# Mutating an antibody Fv against an Acinetobacter restriction endonuclease

The target is a restriction endonuclease, or possibly one domain of it, from an unclassified Acinetobacter: MNTSLIEVKDQFEVKYAVIGTFNTSQHASNLSQINIKFITVDNENIRPSFDLNFHSLNTGKIYQLI

The starting Fv, with its heavy chain (HC) and light chain (LC) each numbered sequentially: VH: QVHLVQSGSELKKPGASVKVSCKASGYTFTSFTLKWVRQAPGQGLEWMGWIRRNTGKPAYAQGFTGRFVFSLDTSVDTAFLEISSLKTEDTGIYYCATDFVTPTEDDDNFAKYRAVWGRGTLVTVSS VL: QSVLTQPPSASGTPGQSVNISCSGSSSIIGENDVYWYQQLPGTAPKLLIYRDDERPSGVPDRFSGSKSDTSASLAISGLRSEDEADYYCATPDVSKQLGLFGGGTKLTVL

Modelled complex:
Amino acid sequence: MNTSLIEVKDQFEVKYAVIGTFNTSQHASNLSQINIKFITVDNENIRPSFDLNFHSLNTGKIYQLI
Amino acid sequence: QVHLVQSGSELKKPGASVKVSCKASGYTFTSFTLKWVRQAPGQGLEWMGWIRRNTGKPAYAQGFTGRFVFSLDTSVDTAFLEISSLKTEDTGIYYCATDFVTPTEDDDNFAKYRAVWGRGTLVTVSS
Amino acid sequence: QSVLTQPPSASGTPGQSVNISCSGSSSIIGENDVYWYQQLPGTAPKLLIYRDDERPSGVPDRFSGSKSDTSASLAISGLRSEDEADYYCATPDVSKQLGLFGGGTKLTVL
């Protein structure tokens, strides 16, 4: 698994730098292809929904990749 | 409250085009996405794809990458699904749906997740 | 293969409990959040459960969700006649930018 610092925003347009964890399978070979497994925000690992929104159970915030 | 109001039923012949509208009212959803779902008569639900409200960028499920186009008119908070070169197998109900978070009055709580669906638009394609 | 499988039908009597299953692979159910939808006859689907076991606002607590690595379950306790509907599990498949619905389960309350 590969991690990197990525930028997200919540539904109130506040931006955050968070850790993204990515699946490094052979299909994640170029920058235009998103293969994210989850983001980590304040020790909460949040899996994406169908449309790459991330719904926090801890805060009720919805994060979206920028 | 957020409402999704869809345009009325459509009766079309094969080869024609149709444009279904989905108007959002109430809460703004500039940071959310709008999803499209198809249900053929007597069949289950099928995700068609989504459009990101703030960028207008669509994504299509496999099988919907040709004749199906999602678009937005943000000046009237309306999303559109256009189907070209209609086939009889396009007959079905087309739903729009979105997710959003409702603020609460409780200081020690966070906003609650909600999902809102339009009532659906029946598109009938017959000769 | 990576298909969400539901029984085509289920039944119960008023006041009892029922479980509706949703089976799939660990790469789909184990690695993704599971959602449950209710569709009453002639109406749009309504979300009952998100993120495996969470209820949106307005969904009564007699609806509950659970999952394991390859299976998810919707439990409905205290069955009522108005629970007669079609029930769908759903999960994202983010690697393919798809949503997956199960085939649906028709619940009859006798």

All structures and binding outcomes here are a model's predictions, and none has been measured experimentally.

## What does HC tyrosine 113 to arginine do?

It underperforms the starting design in silico. HC Tyr113, in CDR-H3, packs against the target's His55, whereas the arginine variant cannot be placed on the target with confidence. A flat aromatic ring may suit that histidine better than a flexible, charged chain.

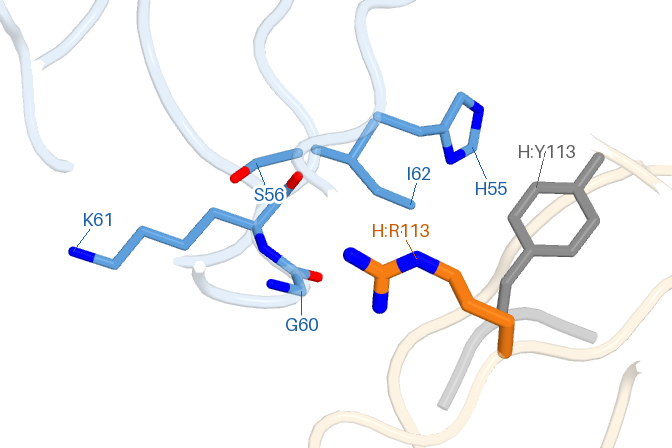
HC tyrosine 113 to arginine, overlaid on the parent's pose near target His55, with the old side chain gray, the new one orange and target residues blue. These views use one predicted model apiece and draw its polar contacts as dashes; the text follows the consensus of the predictions, so the two can differ.

## How does HC lysine 112 to glutamate fare?

Predicted affinity increases, and this variant becomes the parent for further mutations. In CDR-H3, HC Lys112 has no consistent target contact, and the glutamate only grazes the target's Leu57. The charge reversal could affect the loop's shape, but the contacts do not explain the gain.

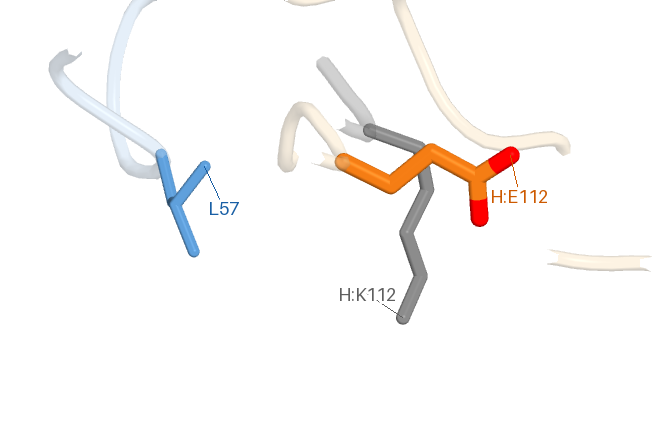
HC lysine 112 to glutamate near target Leu57, with the parent overlaid on the new pose.

## What comes of HC valine 101 to aspartate?

The variant is far less likely to bind, by the model, and is dropped. HC Val101 in CDR-H3 rests against the target's His55, Gly60 and Ile62; with aspartate, no reliable pose emerges. Putting a charge against this largely nonpolar patch probably costs favorable interactions with water.

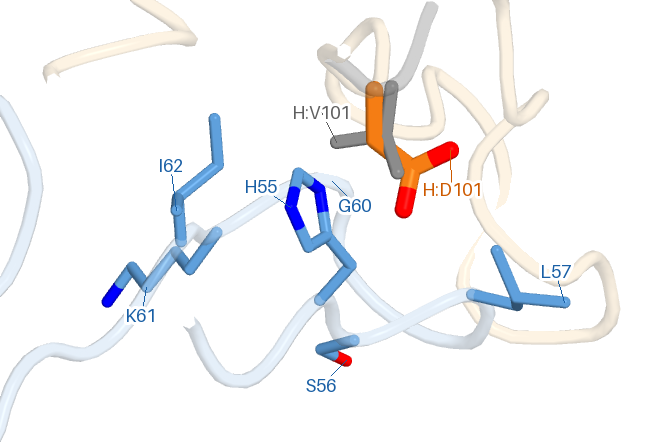
HC valine 101 to aspartate, overlaid on the parent's pose near target His55, Gly60 and Ile62.

## Does LC leucine 100 to isoleucine matter?

Predicted affinity holds steady, so the parent stays. Both isomers of this CDR-L3 residue only brush the target's Phe50. Contacts shift elsewhere, with HC Thr33 gaining a hydrogen bond to the target's Asp51 and HC Trp50 leaving its Leu52, to no net effect.

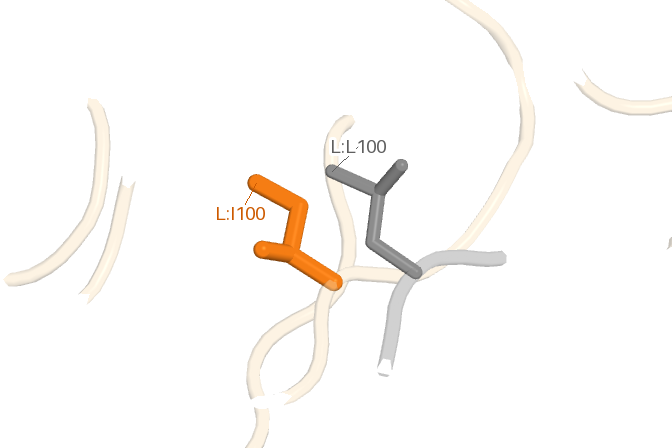
LC leucine 100 to isoleucine, with no target residue near enough to draw.

## What happens with HC alanine 111 to phenylalanine?

This variant outperforms the parent in silico and replaces it. HC Ala111 in CDR-H3 packs against the target's Leu57 and shares a backbone hydrogen bond with it. Phenylalanine keeps both interactions and extends across the target's Asn58, Thr59 and Gly60. The ring likely helps by covering loop surface that a methyl group cannot reach.

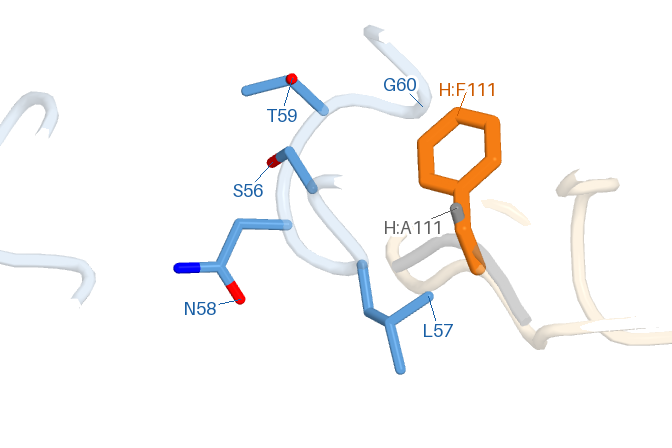
HC alanine 111 to phenylalanine beside target Leu57, Asn58, Thr59 and Gly60.

## What about HC arginine 52 to tyrosine, phenylalanine 100 to leucine and valine 101 to threonine?

Together they decrease predicted affinity and are discarded. HC Arg52 in CDR-H2 hydrogen-bonds to the target's Asn53 and packs against its Gln64, while tyrosine merely skims Gln64. HC Thr101 gains a hydrogen bond to the target's His55 but loses valine's packing on His55 and Leu57. HC position 100 hardly reaches the target either way. Lost contacts could explain the decline, but no single mutation can be blamed.

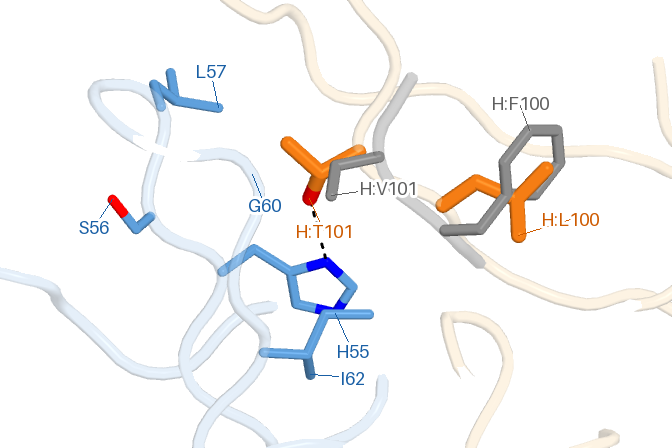
HC valine 101 to threonine and phenylalanine 100 to leucine near target His55, Leu57 and Gly60.

## How does HC arginine 52 to isoleucine compare?

It underperforms in silico, leaving the parent in place. Like tyrosine, isoleucine loses the hydrogen bond to the target's Asn53 and scarcely meets its Gln64. HC Thr33 gains a bond to the target's Asp51 backbone, apparently too little to compensate. Arginine's reach and hydrogen-bond donors seem to suit this polar surface.

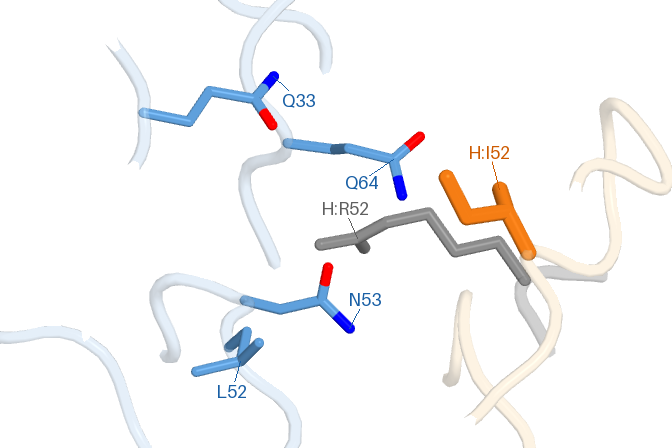
HC arginine 52 to isoleucine near target Asn53 and Gln64.

## What does HC valine 101 to aspartate do in this parent?

Predicted affinity decreases, and valine is retained. This time the aspartate is placed, packing against and hydrogen-bonding to the target's His55, but valine's contacts with target Leu57 and Gly60 disappear. The polar bond seems a poor exchange for that packing.

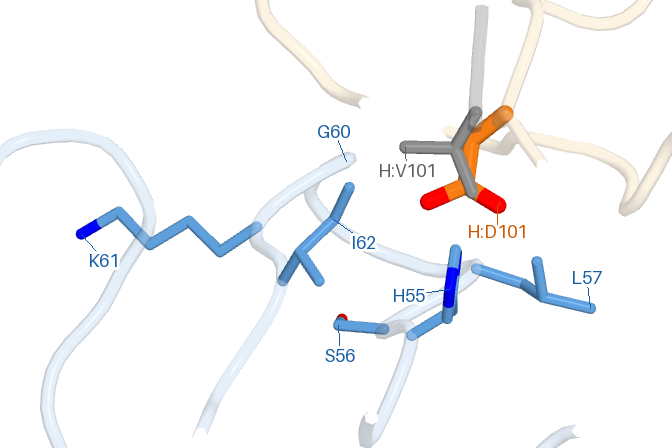
HC valine 101 to aspartate near target His55, Leu57 and Gly60.

## What follows from HC asparagine 54 to aspartate?

The variant is about as likely to bind as the parent, by the model, and is not kept. This CDR-H2 residue trades a hydrogen bond to the target's Gln64 for a salt bridge with its Lys9. Meanwhile, HC Arg52 switches its hydrogen bond from target Asn53 to the Leu65 backbone and ends up near the like-charged Lys9. Gains and losses may cancel.

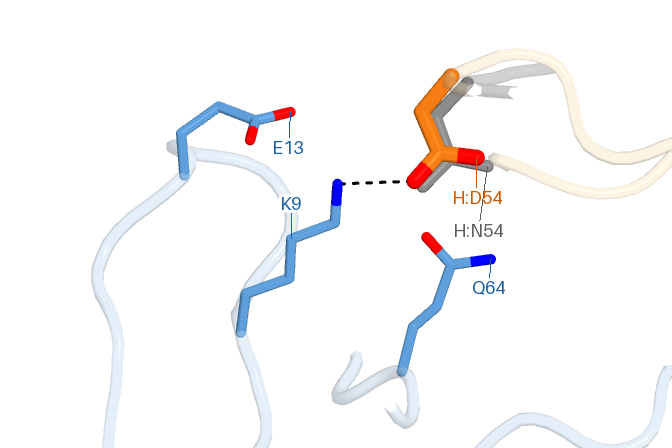
HC asparagine 54 to aspartate near target Lys9 and Gln64.

## How do HC phenylalanine 32 to serine, LC tyrosine 50 to methionine and LC threonine 91 to tyrosine fare?

The combination underperforms in silico and is set aside. HC Phe32 in CDR-H1 packs against the target's Asp10, Gln11 and Ile62, a surface serine hardly reaches. The framework residue LC Tyr50 rests on the target's Leu57, but methionine finds no lasting contact. LC position 91 only grazes the target's Phe50, before and after. Losing aromatic packing is a plausible cause, though the mutations are not separated.

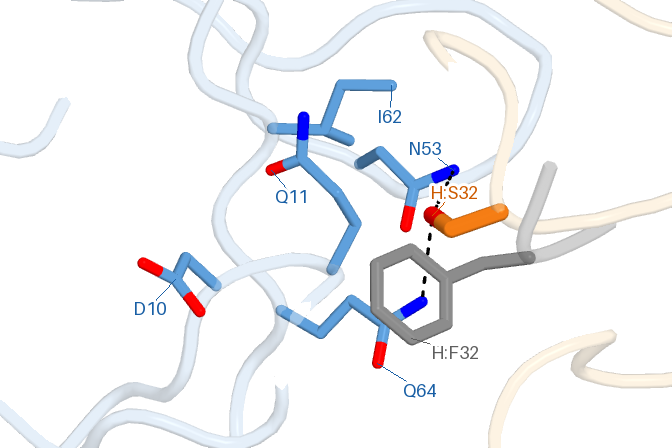
HC phenylalanine 32 to serine near target Asp10, Gln11 and Ile62.

## What comes of HC asparagine 54 to aspartate, LC glutamate 31 to aspartate and LC leucine 98 to arginine?

Predicted affinity increases, and all three carry forward. HC Asp54 again swaps the target's Gln64 for a salt bridge with its Lys9. In CDR-L1, the shorter LC Asp31 keeps a backbone hydrogen bond to target Arg47 but loses the hydrogen bond to Asn23 and the salt bridge to Lys37. LC position 98 stays at the fringe of target Leu52.

Elsewhere, HC Lys35 gains a salt bridge with the target's Asp51, which may help. Since HC Asp54 alone is neutral, the gain appears to need one or both LC mutations.

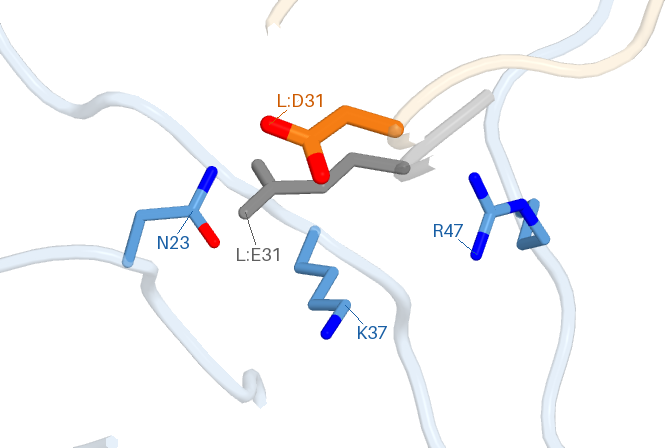
LC glutamate 31 to aspartate near target Asn23, Lys37 and Arg47.

## What happens with HC threonine 33 to aspartate, aspartate 99 to phenylalanine and phenylalanine 100 to leucine?

By the model, this variant is more likely to bind, and it becomes the parent. HC Asp99 in CDR-H3 makes a backbone hydrogen bond to the target's Asp51 but also brings like charges together. Phenylalanine gives up that bond, removes the repulsion and packs against target Phe50 and Asp51.

HC Asp33 keeps threonine's hydrogen bond to target Asn53, loses the one to Gln64, and puts its own negative charge near Asp51. HC Leu100 remains peripheral, and HC Lys35 trades its salt bridge for a bond to the target's Asp51 backbone. The new aromatic packing is an appealing explanation, but it is never tested alone.

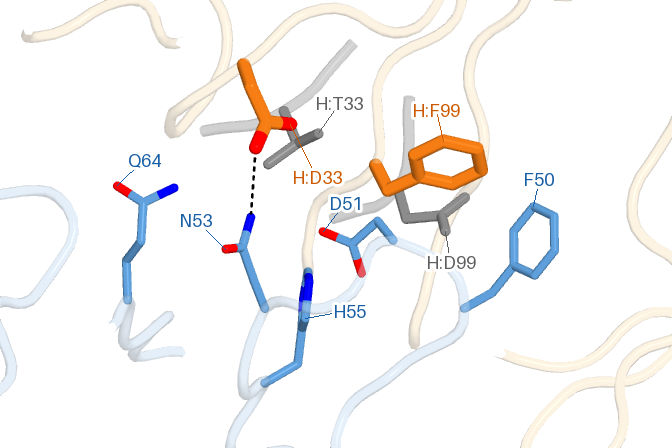
HC aspartate 99 to phenylalanine and threonine 33 to aspartate near target Phe50, Asp51 and Asn53.

## What about HC phenylalanine 32 to leucine, HC valine 101 to aspartate and LC isoleucine 28 to leucine?

The variant roughly matches the parent in silico and is not adopted. HC Leu32 loses the target's Lys9 and Asp10 but keeps Gln11, Ile62 and Gln64 and adds Asn53. LC position 28 has no consistent contact in either form. HC Asp101 hydrogen-bonds to target His55 and this time preserves packing on Leu57 and Ile62. That may be why aspartate is tolerated here, although the accompanying mutations could also offset a cost.

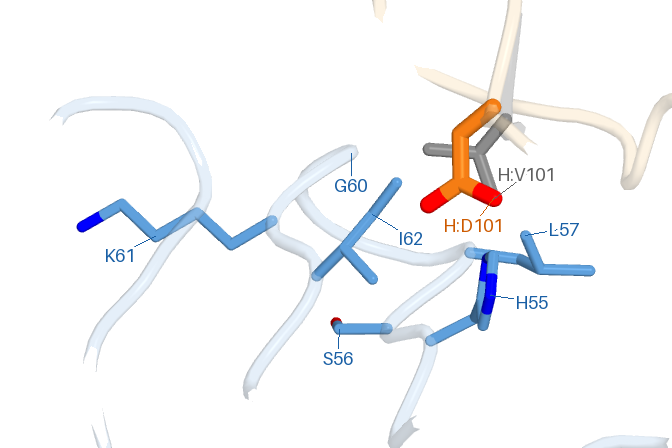
HC valine 101 to aspartate near target His55, Leu57 and Ile62.

## What do HC phenylalanine 32 to histidine, LC aspartate 31 to serine and LC arginine 51 to glutamine do?

Predicted affinity barely moves, and the parent stands. HC His32 gives up phenylalanine's broad packing and just grazes the target's Ile62. In CDR-L2, LC Gln51 loses arginine's hydrogen bond to the target's His55 backbone and most of its contact with Leu57. LC Ser31 makes a backbone hydrogen bond to target Arg47, which aspartate only skims in this parent, and HC Arg53 bonds to the target's Asp10 backbone. These gains may compensate, but the contacts do not clearly explain the tie.

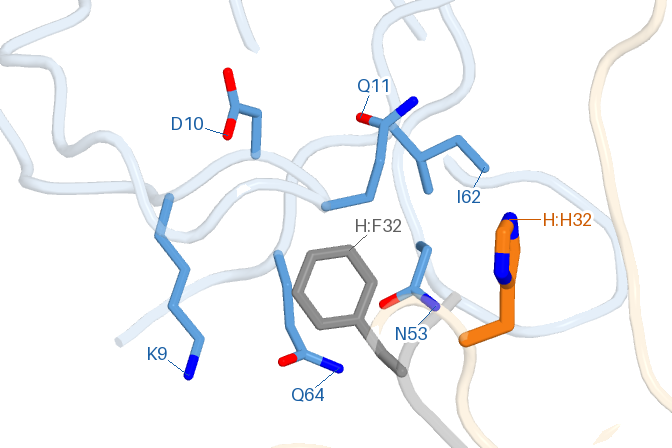
HC phenylalanine 32 to histidine near target Lys9, Asp10, Gln11, Ile62 and Gln64.

## How do HC phenylalanine 99 to leucine, LC alanine 90 to isoleucine and LC arginine 98 to aspartate compare?

Predicted affinity decreases sharply, and the mutations are dropped. HC Leu99 leaves the target's Phe50 and Asp51 for its His55, and HC Tyr113 and Lys35 lose their hydrogen bonds to Asp51, although Lys35 regains its salt bridge. LC Ile90 in CDR-L3 packs against target Phe50 as alanine does, but with more bulk, while LC position 98 remains marginal. The arrangement around target Phe50 and Asp51 seems disturbed, though the responsible mutation is unclear.

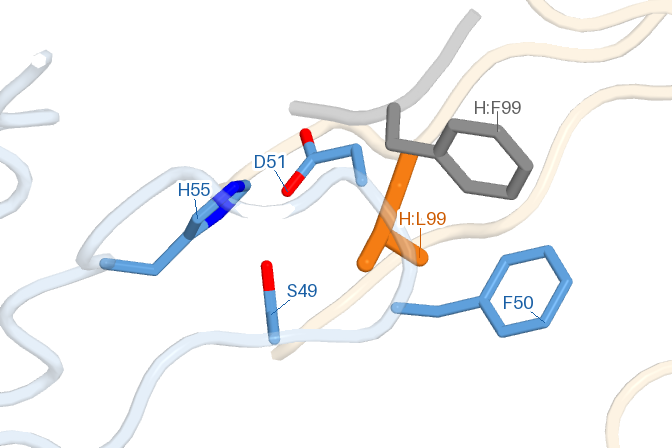
HC phenylalanine 99 to leucine near target Phe50, Asp51 and His55.

## What does this target want from a binder?

The best design carries HC Asp33, Asp54, Phe99, Leu100, Phe111 and Glu112, plus LC Asp31 and Arg98. It far outperforms the starting design in silico, and its interface is predicted with confidence.

Its sequence is: VH: QVHLVQSGSELKKPGASVKVSCKASGYTFTSFDLKWVRQAPGQGLEWMGWIRRDTGKPAYAQGFTGRFVFSLDTSVDTAFLEISSLKTEDTGIYYCATFLVTPTEDDDNFFEYRAVWGRGTLVTVSS VL: QSVLTQPPSASGTPGQSVNISCSGSSSIIGDNDVYWYQQLPGTAPKLLIYRDDERPSGVPDRFSGSKSDTSASLAISGLRSEDEADYYCATPDVSKQRGLFGGGTKLTVL

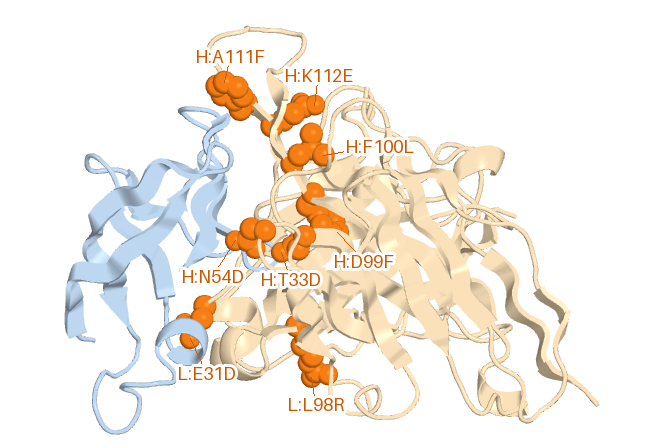
The final complex, with the target pale blue, the binder pale orange and side chains that differ from the start as orange spheres.

The predictions favor an aromatic enclosure for the target's Phe50, formed by HC Trp47 and Phe99 and LC Tyr35, Tyr37 and Phe101, alongside the small LC Ala90. The neighboring target Asp51 takes hydrogen bonds from HC Lys35 and Tyr113. Along the target's stretch from His55 to Ile62, the model favors a large ring at HC 111, tyrosine at HC 113 and a compact nonpolar side chain at HC 101, with LC Tyr50 against Leu57.

At the polar edges, the preferred design places HC Arg52 against target Gln64 and pairs HC Asp54 with target Lys9 and LC Asp33 with target Arg47. Glutamate at HC 112 is favored over lysine for reasons the contacts leave open, and HC 32 accepts leucine or histidine in the combinations tried.

The predictions argue against arginine at HC 113, against replacing HC Arg52 with a hydrophobic residue, and against aspartate at HC 101, which at best breaks even. Combinations that strip rings from HC 32 and LC 50, or shrink HC Phe99 while enlarging LC Ala90, are also best avoided.